User: The target is ADP-ribose pyrophosphatase from Hyphomicrobium: MPRDAHDEACPILHDTAHRTGPWPRAAASAVLFRGESVLLVERGSDPDAGHWSLPGGTIEAGETAEEAARREAHEETGLYGHMEGLAGVYDVIDRDDNGNVVLHYVIACYFGSAVDGQPRPASDVRQAEFVALDKLQDLRLTNGTRCVIEKAWQLLAADVAQAVAKASERE
The starting design is a 65-residue minibinder: RFPRNWDPEEAMEILISWARMALKAMGLEGASREQIRPVVKEVAQRFLGTDDEEIIESAVDELLR

A model of the two together, with the target as the first chain:
């Protein structure tokens, strides 16, 4: 059953085609801004083919969650992100008809910027694009993606404001 | 990763939009040049990797329009 129309709170990661354990697994994703646009990927594989989500995937042994977010963004889009901080942690849980957990990701989502280069889709994504924030309603986003983007945008603004205030204190 | 391979017009647009965002978050809509410049400078340094005074003043000029 496609997950695109469900009221799920979290983005769906596209880098797993098979729902085998063990669960839960740790994953990371990235909200990368360029001006008033955000880097998104169109899913190329069922069940979410045609839906747009944040770049992201499973955390590999030996890397931090932030490193995973950066690596996955590069693997899926060719771009490296400059991470500013954590936007949040959320769960994606899927159950079969018997109520058994068949997928559970704990996702650390980082925000930042990707100000250099042009995205090129890779791995199993169909498209990778910077999408204007005021055009997000024109896309079919996975559940929770818009909310995370909006939170990340507010956090970015607060970080800049804080950095300016700190610089003024040192003068 | 600095410096950038950007189109200069795109870089200026990004600088202006993020500076405007930060000014709004600070409650500084309608601010003076002296209030705007440090915000533009921080955005330019932090996200674009530049201290170029001509770039900074051009963005300040646009924000004052």
């Amino acid at each position: 059953m496609p997950r695109d129309a469900h009221d799920e709170a979290c983005p769906i990661l596209h880098d797993t085609a098979h729902r085998t354990g063990p669960w839960p697994r740790a994953a990371a994703s990235a909200v990368l801004f360029r001006g008033e646009s955000v880097l998104l990927v169109e899913r190329g594989s069922d069940p979410d083919a045609g839906h747009w989500s944040l770049p992201g995937g499973t955390i590999e042994a030996g890397e931090t969650a932030e490193e995973a977010a950066r690596r996955e963004a590069h693997e899926e889009t060719g771009l490296y992100g400059h991470m500013e901080g954590l936007a949040g942690v959320y769960d994606v849980i899927d159950r079969d008809d018997n109520g058994n957990v068949v997928l559970h990701y704990v996702i650390a989502c980082y925000f930042g910027s990707a100000v250099d280069g042009q995205p090129r889709p890779a791995s199993d994504v169909r498209q990778a694009e910077f999408v204007a924030l005021d055009k997000l309603q024109d896309l079919r986003l996975t559940n929770g993606t818009r909310c995370v983007i909006e939170k990340a945008w507010q956090l970015l603004a607060a970080d800049v404001a804080q950095a300016v205030a700190k610089a003024s204190e040192r003068e | 990763r600095f410096p950038r391979n950007w189109d200069p017009e795109e870089a200026m647009e990004i600088l202006i939009s993020w500076a405007r965002m930060a000014l709004k978050a600070m409650g500084l809509e309608g601010a003076s040049r002296e209030q705007i410049r440090p915000v533009v400078k921080e955005v330019a340094q932090r996200f674009l990797g530049t201290d170029d005074e001509e770039i900074i003043e051009s963005a300040v000029d646009e924000l004052l329009r």
How does it sit?

Reply: The binder's first helix lays Ile14, Ser17 and Trp18 across target residues Phe33 to Glu36, and Met21, Ala22 and Met26 along the target helix spanning Trp153 to Val164. Its second helix also meets that helix, and pairs Arg46 with target Glu84. All structures and binding effects here are predictions and may be mistaken.

User: Binder Asn5 grazes target Asp116, Ser17 rests on Glu36, and Met26 on Ala161 and Val164. Are Asn5Gln, Ser17Gln and Met26Glu together likely to reinforce the interaction?

Reply: No, they are predicted to undermine it, leaving no reliable pose. A charge against nonpolar Ala161 and Val164 may be costly, but this round cannot single out one replacement.

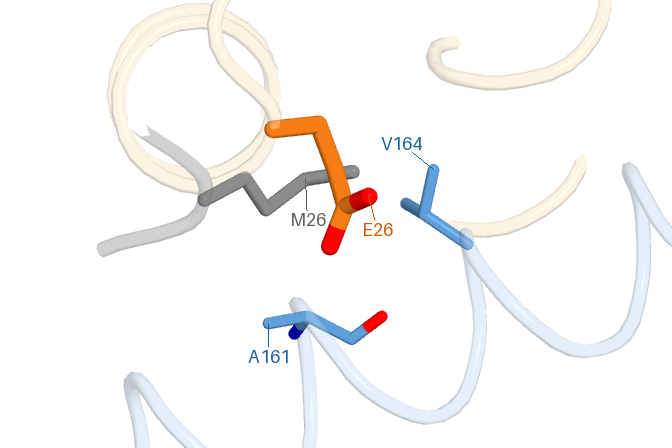
Met26Glu beside target Ala161 and Val164, with the old side chain gray, the new one orange and target residues blue. In every panel, a dashed line is a polar contact in that particular model; the text follows the consensus of the predictions, so the two can differ.

User: Is the effect on affinity of Ser17Gly alone, at that Glu36 contact, positive, negative or null?

Reply: Positive, as predicted, so this becomes the incumbent, the design that further replacements build on and are compared with. Gly17 only brushes Glu36, and the contacts do not explain the gain.

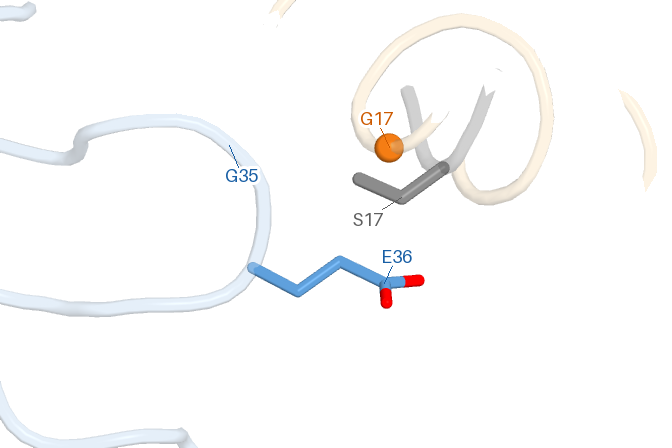
Ser17Gly near target Gly35 and Glu36.

User: Consider Met21Gln, where methionine lies against target Trp153, Leu156 and Ala157. Does it raise, lower or preserve binding?

Reply: It lowers predicted binding, and the binder's placement becomes uncertain. This hydrophobic patch probably cannot repay an amide for the water it sheds.

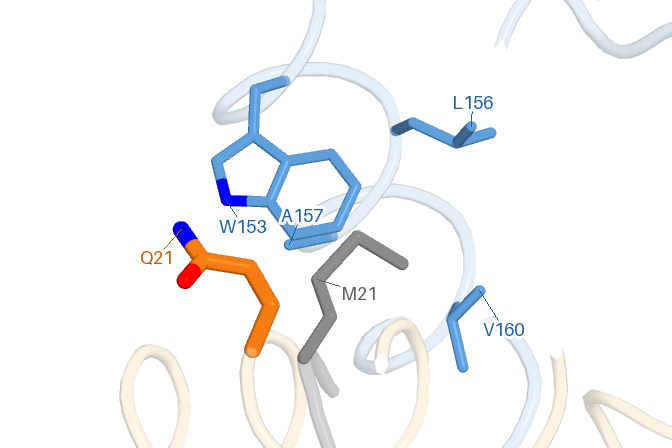
Met21Gln with target Trp153, Leu156, Ala157 and Val160.

User: Binder Arg1 skims target His82. In the model, does Arg1Met tighten or loosen the complex?

Reply: Neither; the modelled complex holds about as well. Met1 makes no lasting contact, suggesting this terminus contributes little. The incumbent stays.

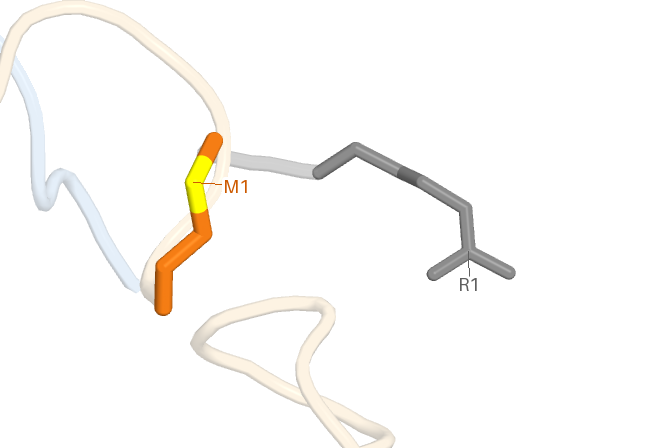
Arg1Met, with the old binder overlaid on the new pose and no target residue near enough to draw.

User: Binder Glu42, in the second helix, leans on target Ala163 and Val164. Is Glu42Lys expected to enhance or reduce affinity?

Reply: It is expected to reduce it. Lysine keeps both contacts, so packing offers no explanation. Its positive charge may sit poorly a helical turn from the binder's Arg46.

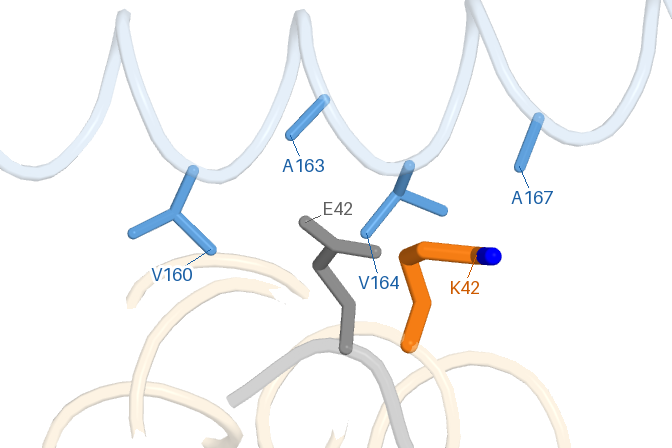
Glu42Lys with target Val160, Ala163 and Val164.

User: Is Glu42Asp, at the same spot, likely to reinforce the interaction?

Reply: No, it is predicted to undermine it badly, and no convincing pose emerges. Aspartate keeps the charge but is one carbon shorter, so it probably offers Ala163 and Val164 too little nonpolar stem.

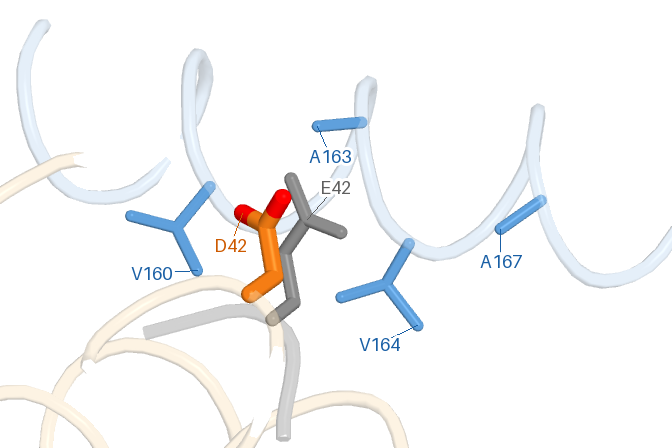
Glu42Asp with target Val160, Ala163 and Val164.

User: Asn5, in the binder's opening loop, just reaches target Asp116. Is the effect of Asn5Tyr positive, negative or null?

Reply: Null, by prediction, so it is not kept. Tyr5 lies against target Ala114, Val115 and Asp116 and hydrogen-bonds to the Ala114 backbone. Binder Trp6 gains a backbone hydrogen bond with Asp116, and Val43 meets Val160. Added contacts need not improve a design.

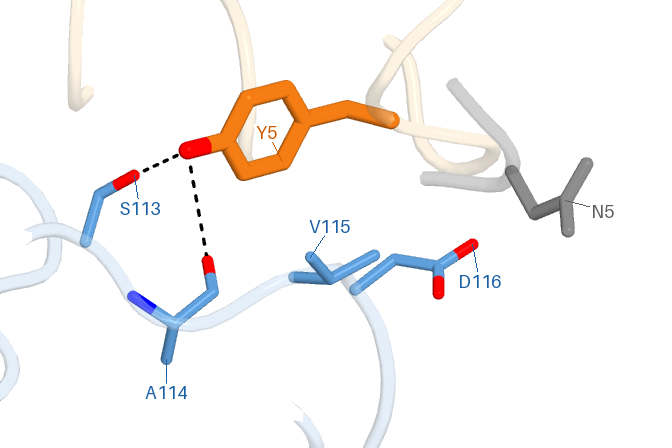
Asn5Tyr near target Ala114, Val115 and Asp116, with the old binder overlaid on the new pose.

User: Binder Ile14 touches target Arg34 and Gly35, and Ala25 grazes Ala157. Trp18 covers Phe33, Gly35, Ser113 and Leu156, hydrogen-bonding to the Gly35 backbone. Consider Ile14Arg, Trp18Phe and Ala25Ile together. What happens to binding?

Reply: Predicted binding falls sharply, with no dependable pose. Arg14 could repel target Arg34, and phenylalanine cannot donate tryptophan's hydrogen bond, but the causes are not separable.

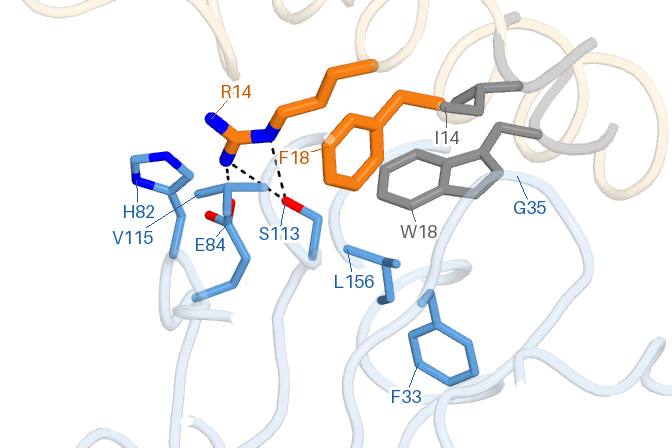
Trp18Phe and Ile14Arg with target Phe33, Gly35, Ser113 and Leu156.

User: Returning to Glu42, on target Ala163 and Val164, does Glu42Leu tighten or loosen the modelled complex?

Reply: Neither; predicted binding is about level, and the incumbent stands. Leucine keeps both contacts, suggesting that the negative charge is dispensable.

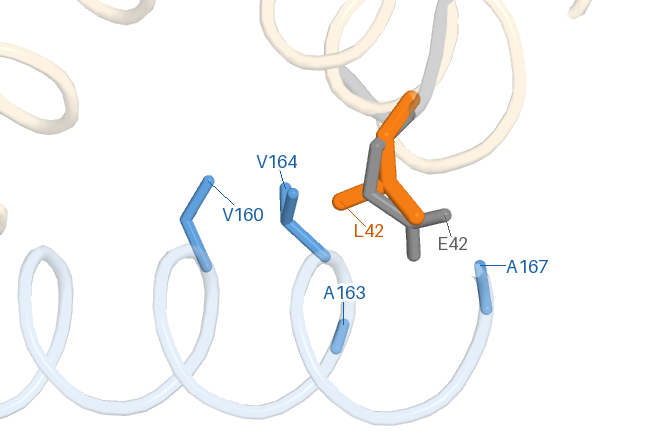
Glu42Leu with target Val160, Ala163 and Val164.

User: Binder Trp18 bridges target Phe33 and Leu156, Met26 meets Ala161 and Val164, and Arg46 pairs with Glu84. Are Trp18Thr, Met26Val and Arg46Asn together expected to enhance or reduce affinity?

Reply: They are expected to reduce it greatly, and the model cannot settle on a placement. Two hydrophobic side chains shrink and the salt bridge loses its positive partner; any of these could be responsible.

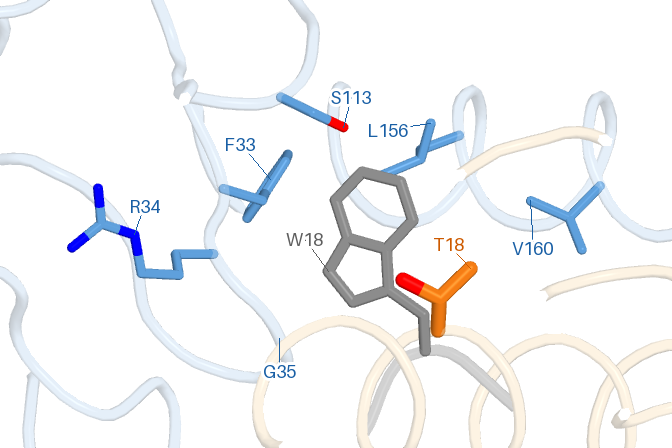
Trp18Thr with target Phe33, Gly35, Ser113 and Leu156.

User: Binder Glu10 skims target Arg34 and Gln118, Ile14 rests on Arg34 and Gly35, and Ala25 grazes Ala157. Are Glu10Arg, Ile14Gln and Ala25Ser likely to reinforce the interaction?

Reply: No, they are predicted to leave it much as is, and none is retained. Gln14 keeps the packing and hydrogen-bonds to the Gly35 backbone, while Arg10 brings like charge near Arg34, so the two may cancel. Ser25 only brushes Ala157 and Ala158.

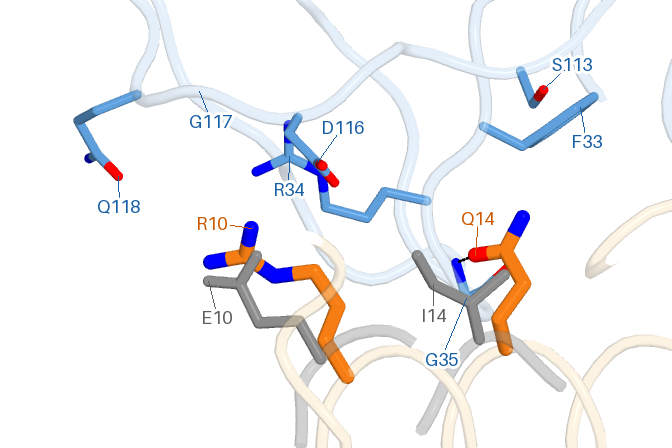
Ile14Gln and Glu10Arg near target Arg34, Gly35 and Gln118.

User: Is the effect of Glu42Met, again facing target Ala163 and Val164, positive, negative or null?

Reply: Null in the prediction, so Glu42 stays. Methionine holds both contacts, and binder Ala25 settles against Ala157. Like leucine, it seems to substitute adequately for glutamate's nonpolar stem.

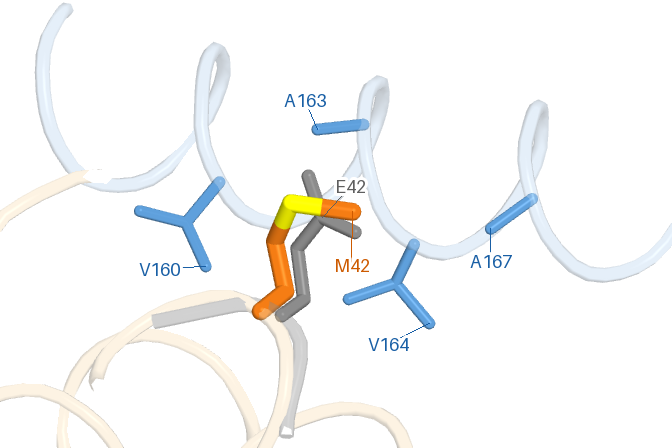
Glu42Met with target Val160, Ala163 and Val164.

User: Consider Ala22Phe in the first helix, where alanine touches target Val160. Does it raise, lower or preserve binding?

Reply: It raises predicted binding greatly and becomes the incumbent. The ring spreads over Trp153, Leu156, Ala157 and Val160, probably burying hydrophobic surface that alanine cannot reach. Its neighbors adjust: Trp18 gains Val115 but gives up Leu156 and its Gly35 hydrogen bond, Ile14 leaves Gly35, Met21 reaches Glu36, and Met26 meets Val160.

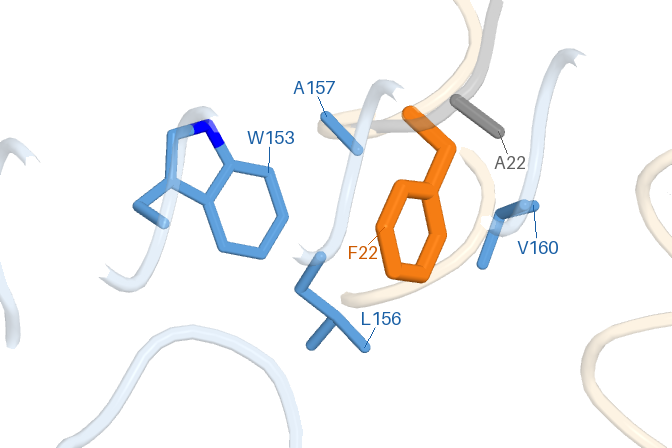
Ala22Phe with target Trp153, Leu156, Ala157 and Val160.

User: Binder Trp18 now touches target Phe33, Arg34, Gly35, Ser113, Val115 and Trp153. Met21 touches Glu36, Leu133 and Trp153, while Leu48 has no stable contact. Do Trp18Phe, Met21Gly and Leu48Met tighten or loosen the modelled complex?

Reply: They tighten the modelled complex, and all three enter the incumbent. Phe18 keeps Phe33, Arg34, Gly35 and Val115. Gly21 merely skims Glu36 and Trp153, and Met48 skims Val115. Binder Arg20 gains a salt bridge with Glu36 and Glu10 a hydrogen bond to Gln118, while Val39 leaves Val164. Smaller neighbors may ease crowding around Phe22, though no single replacement can be credited. Trp18Phe also appears in an earlier group that fares badly, so context may matter.

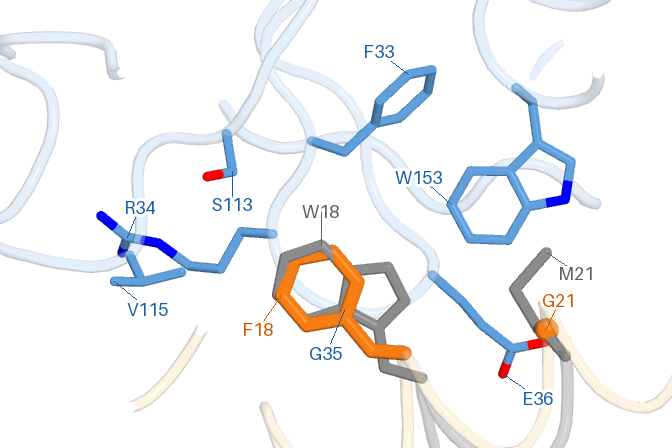
Trp18Phe and Met21Gly with target Phe33, Arg34, Gly35, Glu36, Val115 and Trp153.

User: With binder Phe18 on target Phe33, Arg34, Gly35 and Val115, is Phe18Gln expected to enhance or reduce affinity?

Reply: It is expected to reduce it. Gln18 retains only Gly35. Binder Trp6 shifts to Arg34, losing Val115 and its hydrogen bond to Asp116, and Glu10 loses its bond to Gln118. A broad hydrophobic ring at 18 probably steadies this whole side.

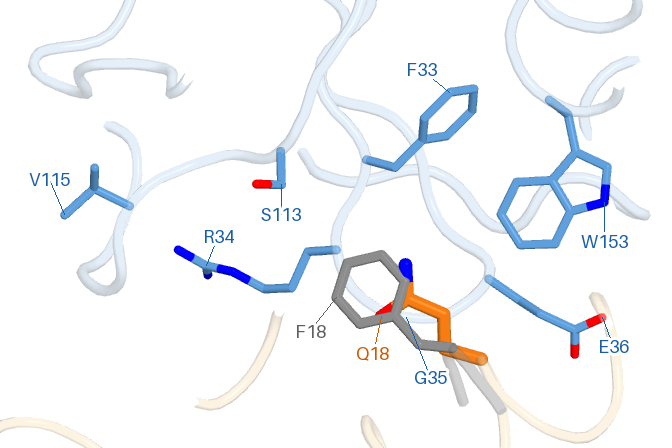
Phe18Gln with target Phe33, Arg34, Gly35 and Val115.

User: Binder Gly21 sits just within reach of target Glu36 and Trp153. Is Gly21Trp likely to reinforce the interaction?

Reply: No, it is predicted to undermine it. Trp21 lies against Trp153 and binder Val39 regains Val164, but Phe22 loses Trp153. The two binder rings appear to compete for one surface.

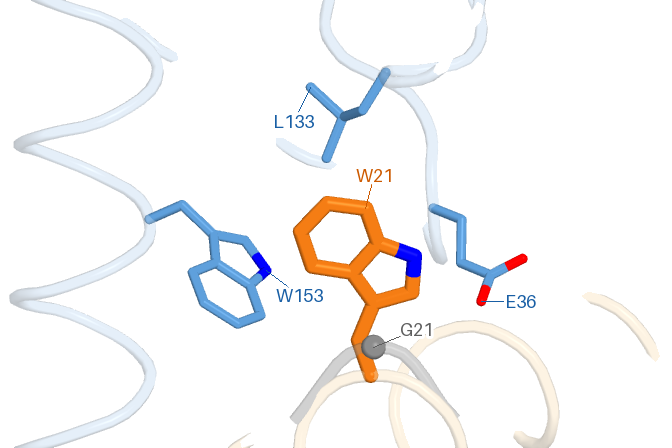
Gly21Trp with target Glu36, Leu133 and Trp153.

User: Binder Arg4 brushes target Val115 and Asp116, Trp6 rests on Val115 and hydrogen-bonds to Asp116, and Ala25 grazes Trp153, Gln154 and Ala157. Is the joint effect of Arg4Lys, Trp6Val and Ala25Thr positive, negative or null?

Reply: Null, as computed, so the incumbent remains. Lys4 has no persistent contact, and Val6 only leans on Asp116. Thr25 meets Trp153 and Ala157 and hydrogen-bonds to Trp153, perhaps offsetting the loop's losses.

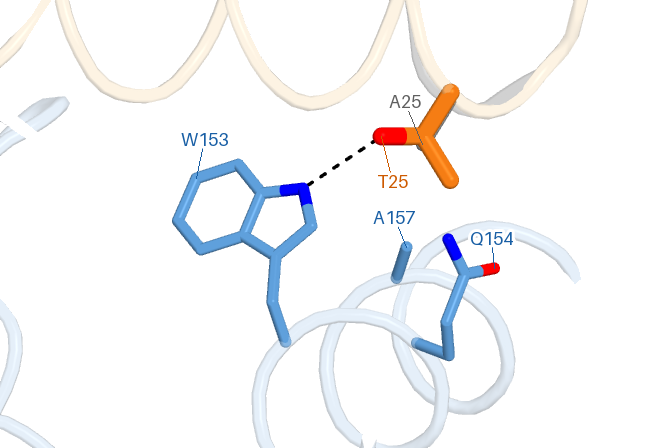
Ala25Thr with target Trp153, Gln154 and Ala157.

User: Which design comes out best overall?

Reply: The one carrying Ser17Gly, Trp18Phe, Met21Gly, Ala22Phe and Leu48Met. It is predicted to bind far better than the start, with a confidently modelled interface.
Its sequence is: RFPRNWDPEEAMEILIGFARGFLKAMGLEGASREQIRPVVKEVAQRFMGTDDEEIIESAVDELLR

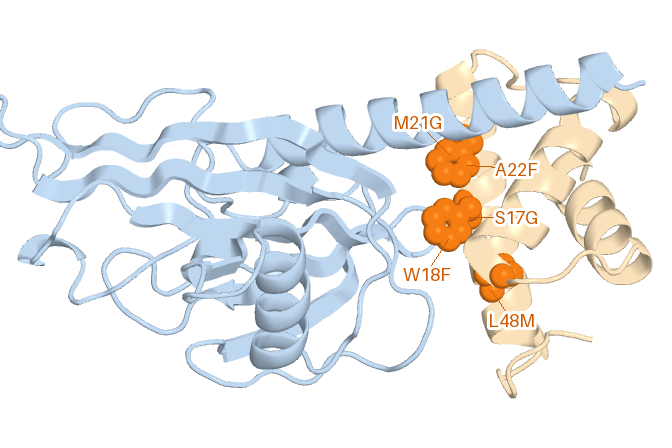
The final complex, with the target pale blue, the binder pale orange and side chains that differ from the start as orange spheres.

User: What does this target want from a binder?

Reply: The predictions favor two aromatic anchors: binder position 22 on the target's Trp153, Leu156, Ala157 and Val160, and position 18 on Phe33, Arg34, Gly35 and Val115. They favor glycine at 17 and, with Phe22 present, little bulk at 21. Binder Met26 and Phe47 add hydrophobic cover around target Val160, while position 42 accepts glutamate, leucine or methionine against Ala163 and Val164.

Around this core, binder Arg20 and Arg46 pair with target Glu36 and Glu84, Trp6 and Glu10 hydrogen-bond to Asp116 and Gln118, and Ile14 rests on Arg34, although none of these is tested alone. Replacements in the opening loop bring no predicted gain. The predictions argue against glutamine at 18 or 21, tryptophan at 21 beside Phe22, and aspartate or lysine at 42.